# Fitting a minibinder to a Halalkalibacter kinase

The target is a serine/threonine protein kinase, or possibly one domain of it, from an unclassified Halalkalibacter. The site lies among the helices and loops near the end of its chain.

Target sequence: MEKWEHTVKSLSEVAVHSNVNNQLVSVKGIPNNYDCIGIGTDAAVFRSKVVPTYAFKVFSDDKLLKLEAERTVYERLGKSPFFPMYHGSGANFLVLSFIKGVTFYECLANGIEIPKLAINDIEKARMYALDCGLNPRDIHLKNMILTEGRAKLIDVSEYLHPGSDHRWELIKKGYHKYYEVIAGKKIPHSILEMAKRTYNQSDPAHFNTDKLIKTLSKWLQMGA

Starting minibinder: MSYLEYLRRLIKEKGMSPKEAAKELVKYVDEKTKDPLVKRIARYFLKLFKNNPKGAKEFLEFLK

Predicted complex (target, then binder):
Amino acid sequence: MEKWEHTVKSLSEVAVHSNVNNQLVSVKGIPNNYDCIGIGTDAAVFRSKVVPTYAFKVFSDDKLLKLEAERTVYERLGKSPFFPMYHGSGANFLVLSFIKGVTFYECLANGIEIPKLAINDIEKARMYALDCGLNPRDIHLKNMILTEGRAKLIDVSEYLHPGSDHRWELIKKGYHKYYEVIAGKKIPHSILEMAKRTYNQSDPAHFNTDKLIKTLSKWLQMGA
Amino acid sequence: MSYLEYLRRLIKEKGMSPKEAAKELVKYVDEKTKDPLVKRIARYFLKLFKNNPKGAKEFLEFLK
Repeated sequence: MEKWEHTVKSLSEVAVHSNVNNQLVSVKGIPNNYDCIGIGTDAAVFRSKVVPTYAFKVFSDDKLLKLEAERTVYERLGKSPFFPMYHGSGANFLVLSFIKGVTFYECLANGIEIPKLAINDIEKARMYALDCGLNPRDIHLKNMILTEGRAKLIDVSEYLHPGSDHRWELIKKGYHKYYEVIAGKKIPHSILEMAKRTYNQSDPAHFNTDKLIKTLSKWLQMGA
Repeated sequence: MSYLEYLRRLIKEKGMSPKEAAKELVKYVDEKTKDPLVKRIARYFLKLFKNNPKGAKEFLEFLK
């Protein structure tokens, strides 16, 4: 019996409910021996004070197909340096290794340096997932964790879906061309949201990563 | 003059409220360029200053 199996009974007390318009889930009833460490649109993530090396991703009841997709992806990924280890699941939760670190989003918001080695790790993680027969996609600032100077990917349910997006291409090109200009600065959340909205509203047929990055970086540099 | 510097001058030098300055930024951008991306960014700042006072405050501190 795994150590985490002794702590999961109290997770049935937590209520995770989805909200309309792709808003963050609502969370109620967090047990005293758990902390909420993340909230998304499908699930919330908890860390046990008793078994702190594990993270418990609890899905809302209407998002269990997302749970199944994510479990399937982690089973194919197996043990790797680039993704959390999958330890098991219950009716509405996944048990994953806890990753001690901060998202790339929070690195930008707080002026924490993202080293080039961490960017290289994401490239290696993508190649690893491809070798497992998966389609690494939906890679954005909140799905990459900086941990001890290295990077890991999380939130992998999209890896079963076909097609490419421009998300990682945009991030990689932006880092290589412009990161030195913004390194060490605290980027306002409003600017990070603006960049996300601009990407989401771009015409896929005429998407130009270089133009988008150049335009956004000019707005970021106006104080220099 | 960059668009963000124009906004900063309206607020810091001419004493406009952030909301009024963002309206002037939209007019200025619409007159200066046909680029729909630049026009969209200006309108984003107008919505920011109308609807998100905490985000607006954070952004204005970045402008310093």

The binder has 64 residues, so every higher residue number, such as M194 or W219, belongs to the target. All structures and binding effects here are computed predictions, not measurements. Each variant is built from the best design so far, called the reference, and compared with it.

## L37D/R40H

In the binder's third helix, L37 rests against target T198, L212 and T215, while R40 hydrogen-bonds to Q201. Is predicted binding worse or better with L37D/R40H?

Neither; it is about the same, and the reference stays. D37 forms a salt bridge with K211, and H40 touches Q201 without a hydrogen bond. The new charge pair may offset the lost contacts.

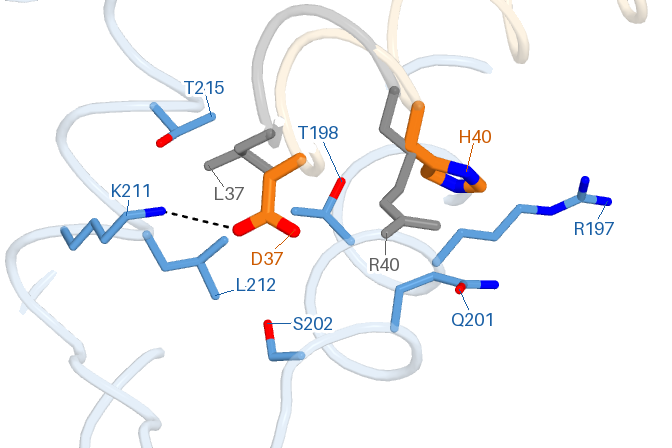
L37D/R40H near T198, Q201 and K211, with old side chains gray, new ones orange and target residues blue. Dashes in these pictures mark polar contacts in a single prediction; the text goes by what most predictions agree on, which may be fewer bonds.

## D35H/I41L

Binder loop residue D35 forms a salt bridge with K211, and third-helix I41 lies against M194 and W219. Does D35H/I41L bring about stronger binding?

No, predicted binding weakens. The variant cannot be reliably placed on the target. Either the lost charge or leucine's different branching could be responsible.

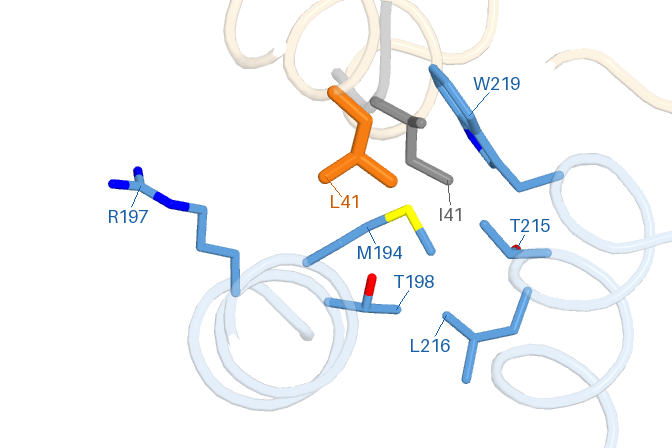
I41L near target M194 and W219.

## L37Q

Binder L37 makes nonpolar contact with T198, L212 and T215. What consequence does L37Q have for binding?

Modelled binding becomes stronger, and this variant becomes the reference. Q37 still touches T198 and T215 and adds hydrogen bonds to S202 and T215. An amide probably suits this hydroxyl-rich patch better than a hydrocarbon does.

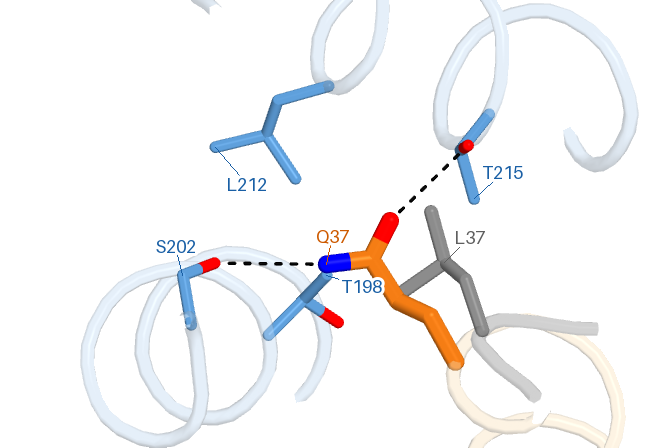
L37Q among target T198, S202, L212 and T215.

## A42G/E58R

Third-helix A42 touches W219, while fourth-helix E58 lies against P188 and hydrogen-bonds to H189's backbone and side chain. After A42G/E58R, does the binder attach better?

No, it is predicted to attach far less well. No dependable binding arrangement emerges. Glycine may loosen the helix, and arginine cannot accept hydrogen bonds as glutamate does.

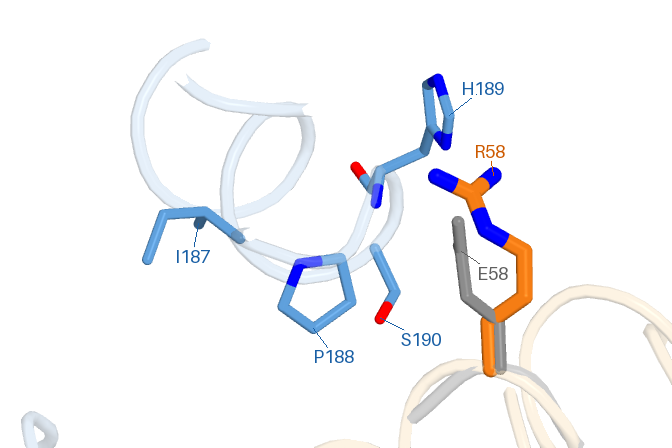
E58R near target P188 and H189, with the variant laid onto the earlier design's pose.

## V38D/F62Y

Third-helix V38 contacts W219, and fourth-helix F62 meets P188 and I191. Should V38D/F62Y be considered a downgrade?

No, it is a predicted upgrade, and both replacements carry forward. D38 forms a salt bridge with K218 and a hydrogen bond with W219. Y62 meets P188 and M222, while Q37 loses contacts with T198 and T215. Aspartate's polar bonds may help, but neither replacement is tested alone.

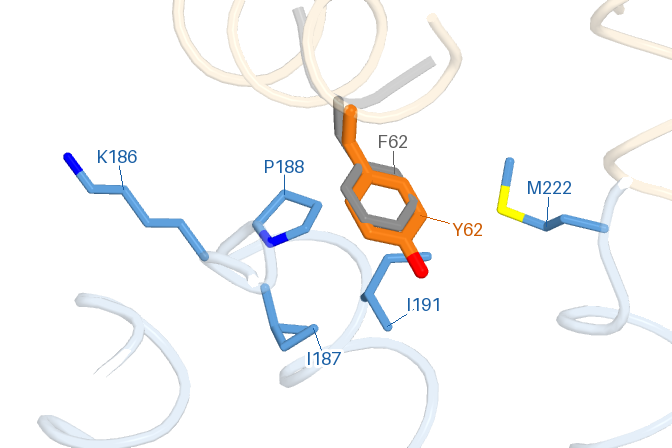
F62Y near target P188, I191 and M222.

## Q37T/L63W

Binder Q37 now hydrogen-bonds to S202, and fourth-helix L63 grazes M222. Is binding worse or better with Q37T/L63W?

Worse, by prediction. T37 only brushes T198 and T215, as W63 does I191 and L220. The Y3–K218 backbone bond and D35–K211 salt bridge disappear. Threonine may be too short to reach S202, though the bulky tryptophan could also contribute.

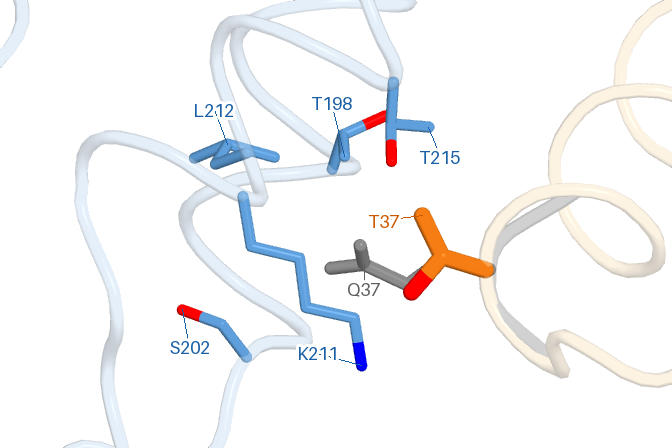
Q37T near target T198, S202 and T215.

## Y44L/L63F

Third-helix Y44 lies along S190, M194 and R197 and hydrogen-bonds to the S190 backbone; L63 skims M222. Does Y44L/L63F strengthen binding?

No, computed binding weakens greatly. L44 touches E193, M194 and R197, F63 finds no lasting partner, and Y3, D35 and Q37 lose polar bonds, although Q37 regains T198 and T215. Losing the tyrosine's link to S190 is one plausible cause.

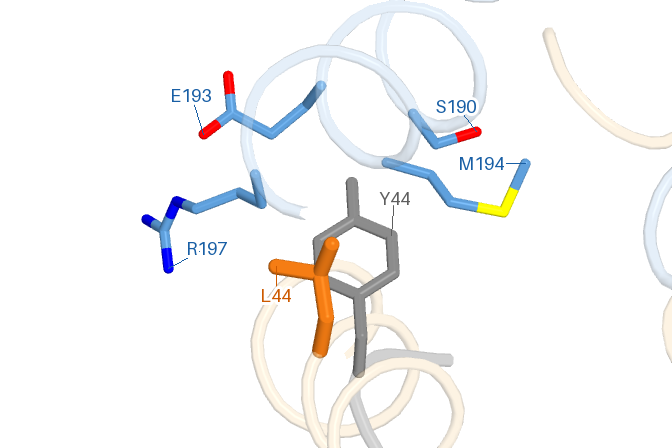
Y44L beside target S190, E193, M194 and R197.

## L48Q

Further along the third helix, L48 rests on S190. What does L48Q do to binding?

Predicted binding becomes much weaker. Q48 hardly reaches S190, while Q37 regains T198. These small shifts do not explain so large a loss; perhaps leucine also stabilizes the binder's fold.

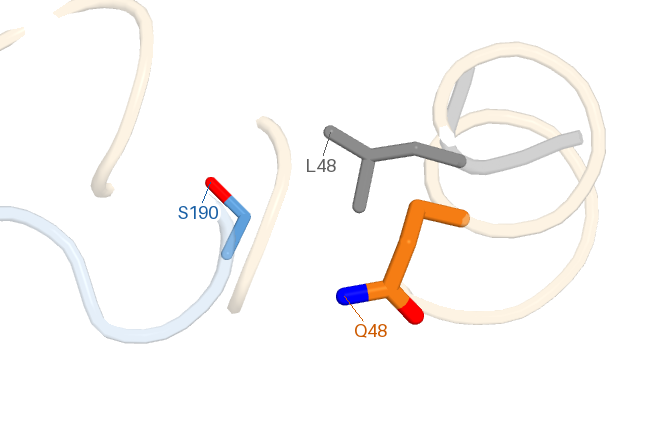
L48Q beside target S190.

## Y3F

First-helix Y3 leans on W219 and shares a backbone hydrogen bond with K218. Could you say whether the binder attaches better after Y3F?

No, it is expected to attach less well. F3 keeps W219 and binder S2 gains a bond to Q221, but the backbone bonds from position 3 to K218 and from L4 to W219 vanish. Removing the hydroxyl may shift this helix.

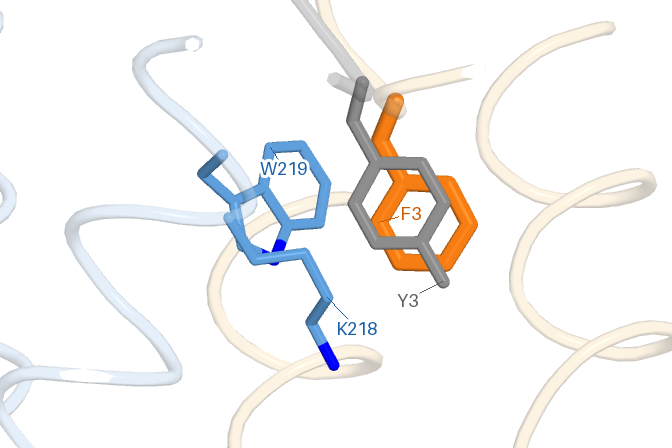
Y3F beside target K218 and W219.

## D35E/I41E

Binder D35 pairs with K211, and I41 sits against M194 and W219. Is D35E/I41E a downgrade from the reference?

Yes, a large predicted downgrade, with no trustworthy placement on the target. D35E preserves the charge, whereas I41E brings a carboxylate to a nonpolar surface, making it the likelier, though unproven, cause.

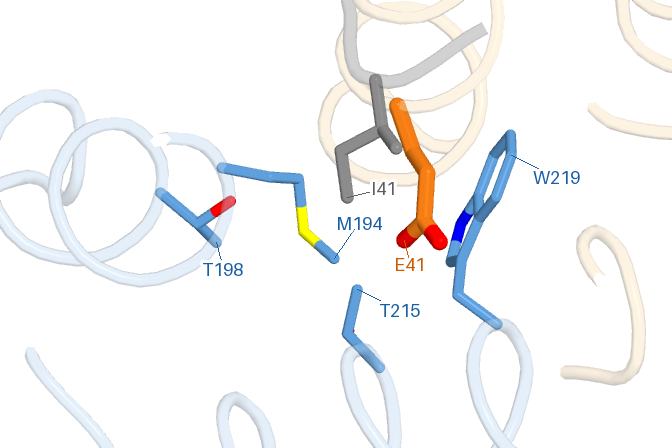
I41E near target M194 and W219, with the variant laid onto the earlier design's pose.

## A42L/Y44I

Binder A42 touches W219, and Y44 spans S190, M194 and R197. Is binding worse or better with A42L/Y44I?

Far worse, as modelled. L42 retains W219, while I44 meets M194, R197, T198 and Q201 but not S190. L48 also leaves S190, and the Q37–S202 and R40–Q201 hydrogen bonds break. Added bulk at 42, the missing tyrosine, or both may displace the helix.

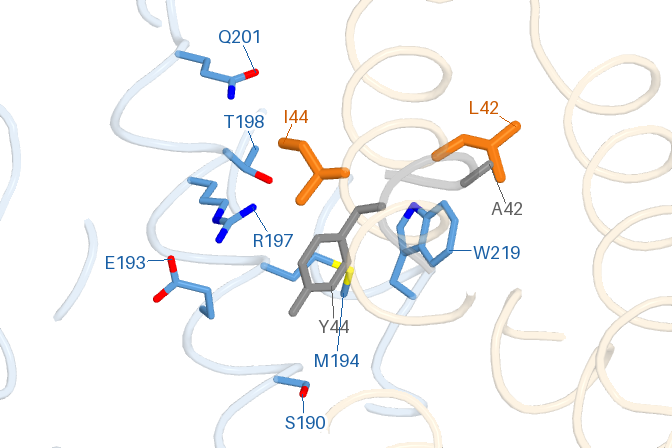
A42L/Y44I near target S190, M194, R197 and W219.

## E5N/E58V

First-helix E5 lightly touches Q221, M222 and G223, while E58 contacts P188 and hydrogen-bonds to H189. Does E5N/E58V bring about stronger binding?

No, predicted binding weakens sharply, and the binder's position becomes uncertain. Valine's side chain cannot hydrogen-bond to H189, which may explain this, although E5N could share responsibility.

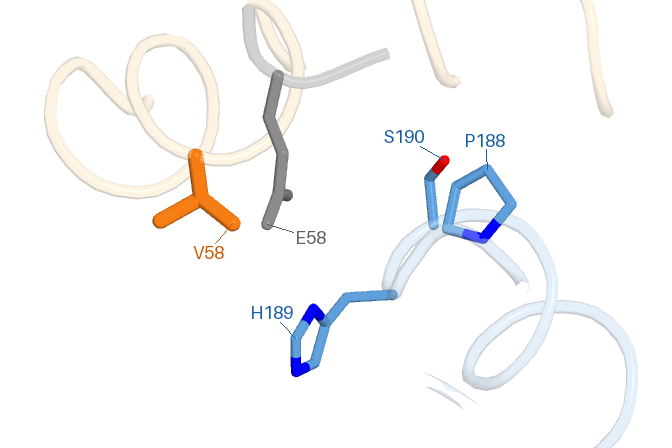
E58V near target P188, H189 and S190.

## S2G/F59L

Binder loop residue S2 hydrogen-bonds to the Q221 backbone, and fourth-helix F59 contacts I191. What consequence does S2G/F59L have?

Computed binding becomes stronger, and both replacements join the reference. G2 only grazes K218, W219 and Q221, and L59 keeps I191. Elsewhere, E5 gains contact with M222 and Y62 with I187. Either smaller residue may let its neighbours settle closer.

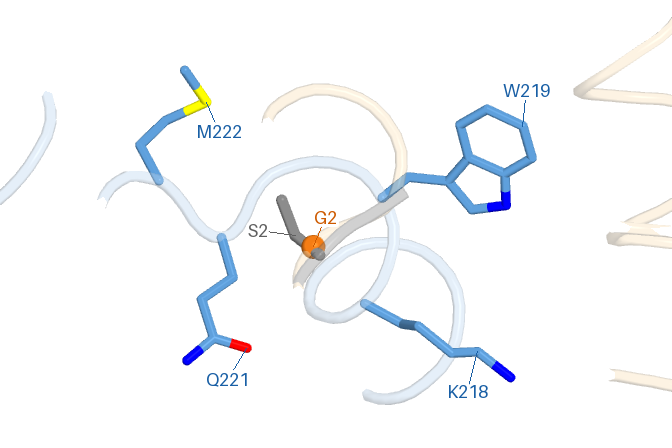
S2G near target K218, W219 and Q221.

## L4E/E5F

First-helix L4 nestles against I191 and W219, sharing a backbone bond with the latter. E5 touches M222 and bonds to the G223 backbone. After L4E/E5F, does the binder attach better?

No, predicted attachment is far poorer. The binder sits differently, with E4 hydrogen-bonding to H189 and S190 and F5 lacking a consistent partner. A charge probably fits poorly in leucine's nonpolar niche, though E5's contacts are lost too.

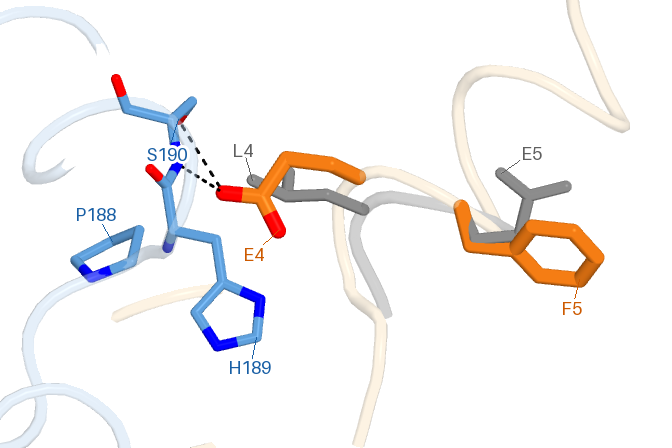
L4E/E5F near target P188, H189 and S190, with the old binder laid onto the new pose.

## I41M

Binder I41 still contacts M194 and W219. Should I41M count as a downgrade?

Yes, the prediction is a downgrade. M41 keeps both partners and adds R197, but E5 loses its hold on M222 and G223, and the D35–K211 salt bridge breaks. The longer, more flexible side chain may disturb the binder's seating.

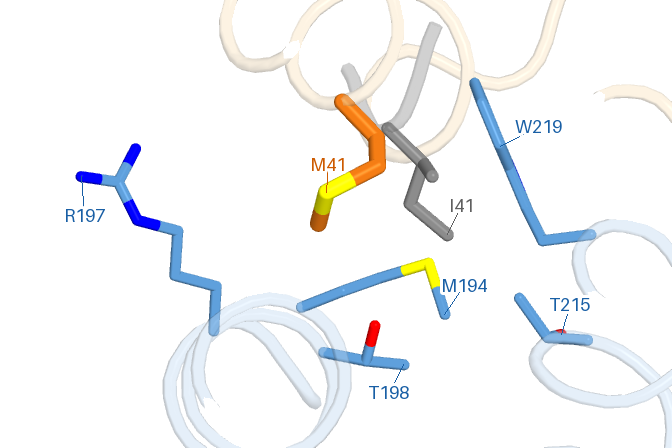
I41M among target M194, R197 and W219.

## I41F/Y62I

Binder I41 meets M194 and W219, and Y62 covers I187, P188 and I191. Is binding worse or better with I41F/Y62I?

Much worse, by prediction. F41 additionally reaches T215 and L216, while I62 retains only P188. Q37 trades S202 for L212 and T215, and E5 loses contacts. Crowding at 41 and reduced coverage at 62 are both plausible causes.

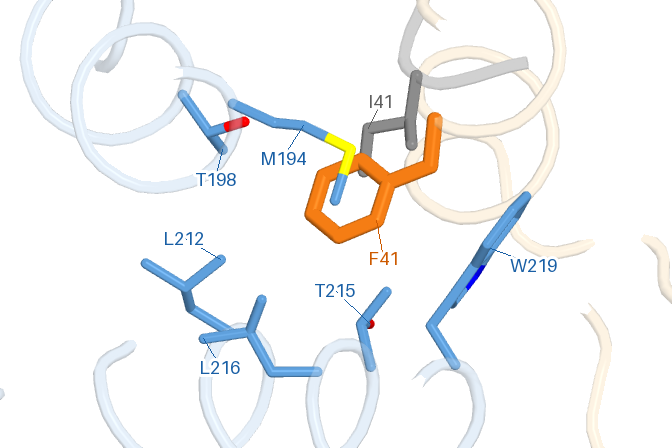
I41F among target M194, T215, L216 and W219.

## E5G/K47G

Binder E5 engages M222 and G223, whereas third-helix K47 has no regular target partner. Does E5G/K47G strengthen binding?

No; predicted binding roughly matches the reference, which is retained. G5 only brushes Q221 and M222, and Y62 loses I187. New contacts from binder G2 to Q221, R8 to M222 and R40 to Q201 may compensate.

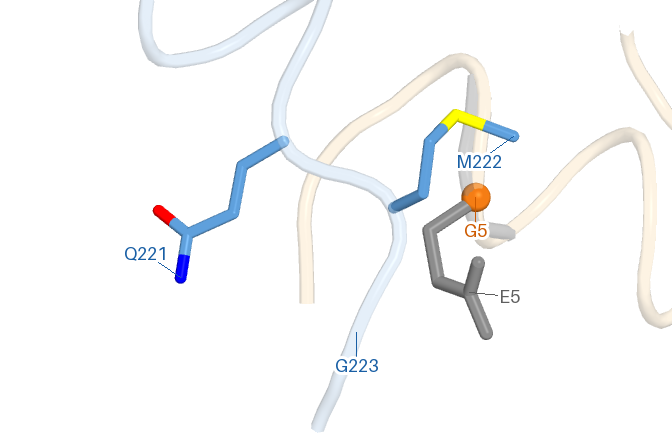
E5G near target Q221, M222 and G223.

## F45Y/L63Y

Third-helix F45 presses against M194 and W219, and L63 now rests on M222. How does F45Y/L63Y affect binding?

Expected binding becomes far weaker, with no reliable bound arrangement. Burying a hydroxyl at 45 could be costly, as could the larger ring at 63.

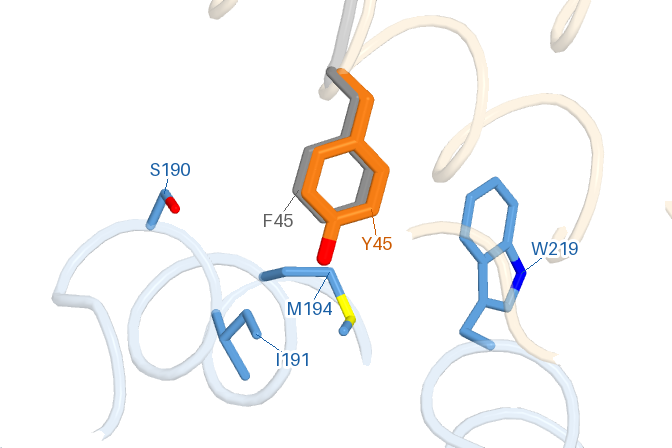
F45Y near target M194 and W219, with the variant laid onto the earlier design's pose.

## S2G/L37Q/V38D/F59L/F62Y

The best design carries these five replacements. It is predicted to bind far better than the start, and its interface is modelled with confidence.

Final sequence: MGYLEYLRRLIKEKGMSPKEAAKELVKYVDEKTKDPQDKRIARYFLKLFKNNPKGAKELLEYLK

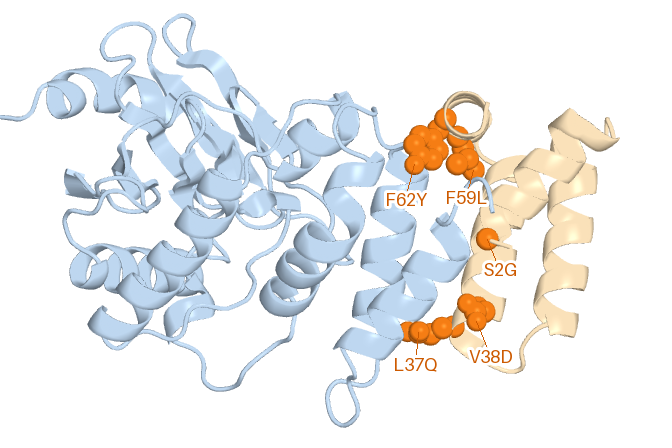
The final complex, with the target pale blue, the binder pale orange and side chains that differ from the start as orange spheres.

## What this target wants

The predictions favor a nonpolar centre, with binder I41 and F45 against target M194 and W219, and Y3, L4 and A42 also surrounding W219. Beside it, they favor tyrosine at 44 and leucine at 48 over S190, glutamate at 58 bonding to H189, and L59 and Y62 around I191. The rim suits polar partners: glutamine at 37 near S202, and aspartates at 35 and 38 facing K211 and K218.

Single replacements support Y3, Q37, I41 and L48 most directly; the other preferences rest on paired changes and modelled contacts. The side chains at 5 and 47 appear dispensable. The predictions discourage adding charge or bulk to the centre, reshaping I41, making position 48 polar, and giving up the hydrogen bonds to H189 and S190.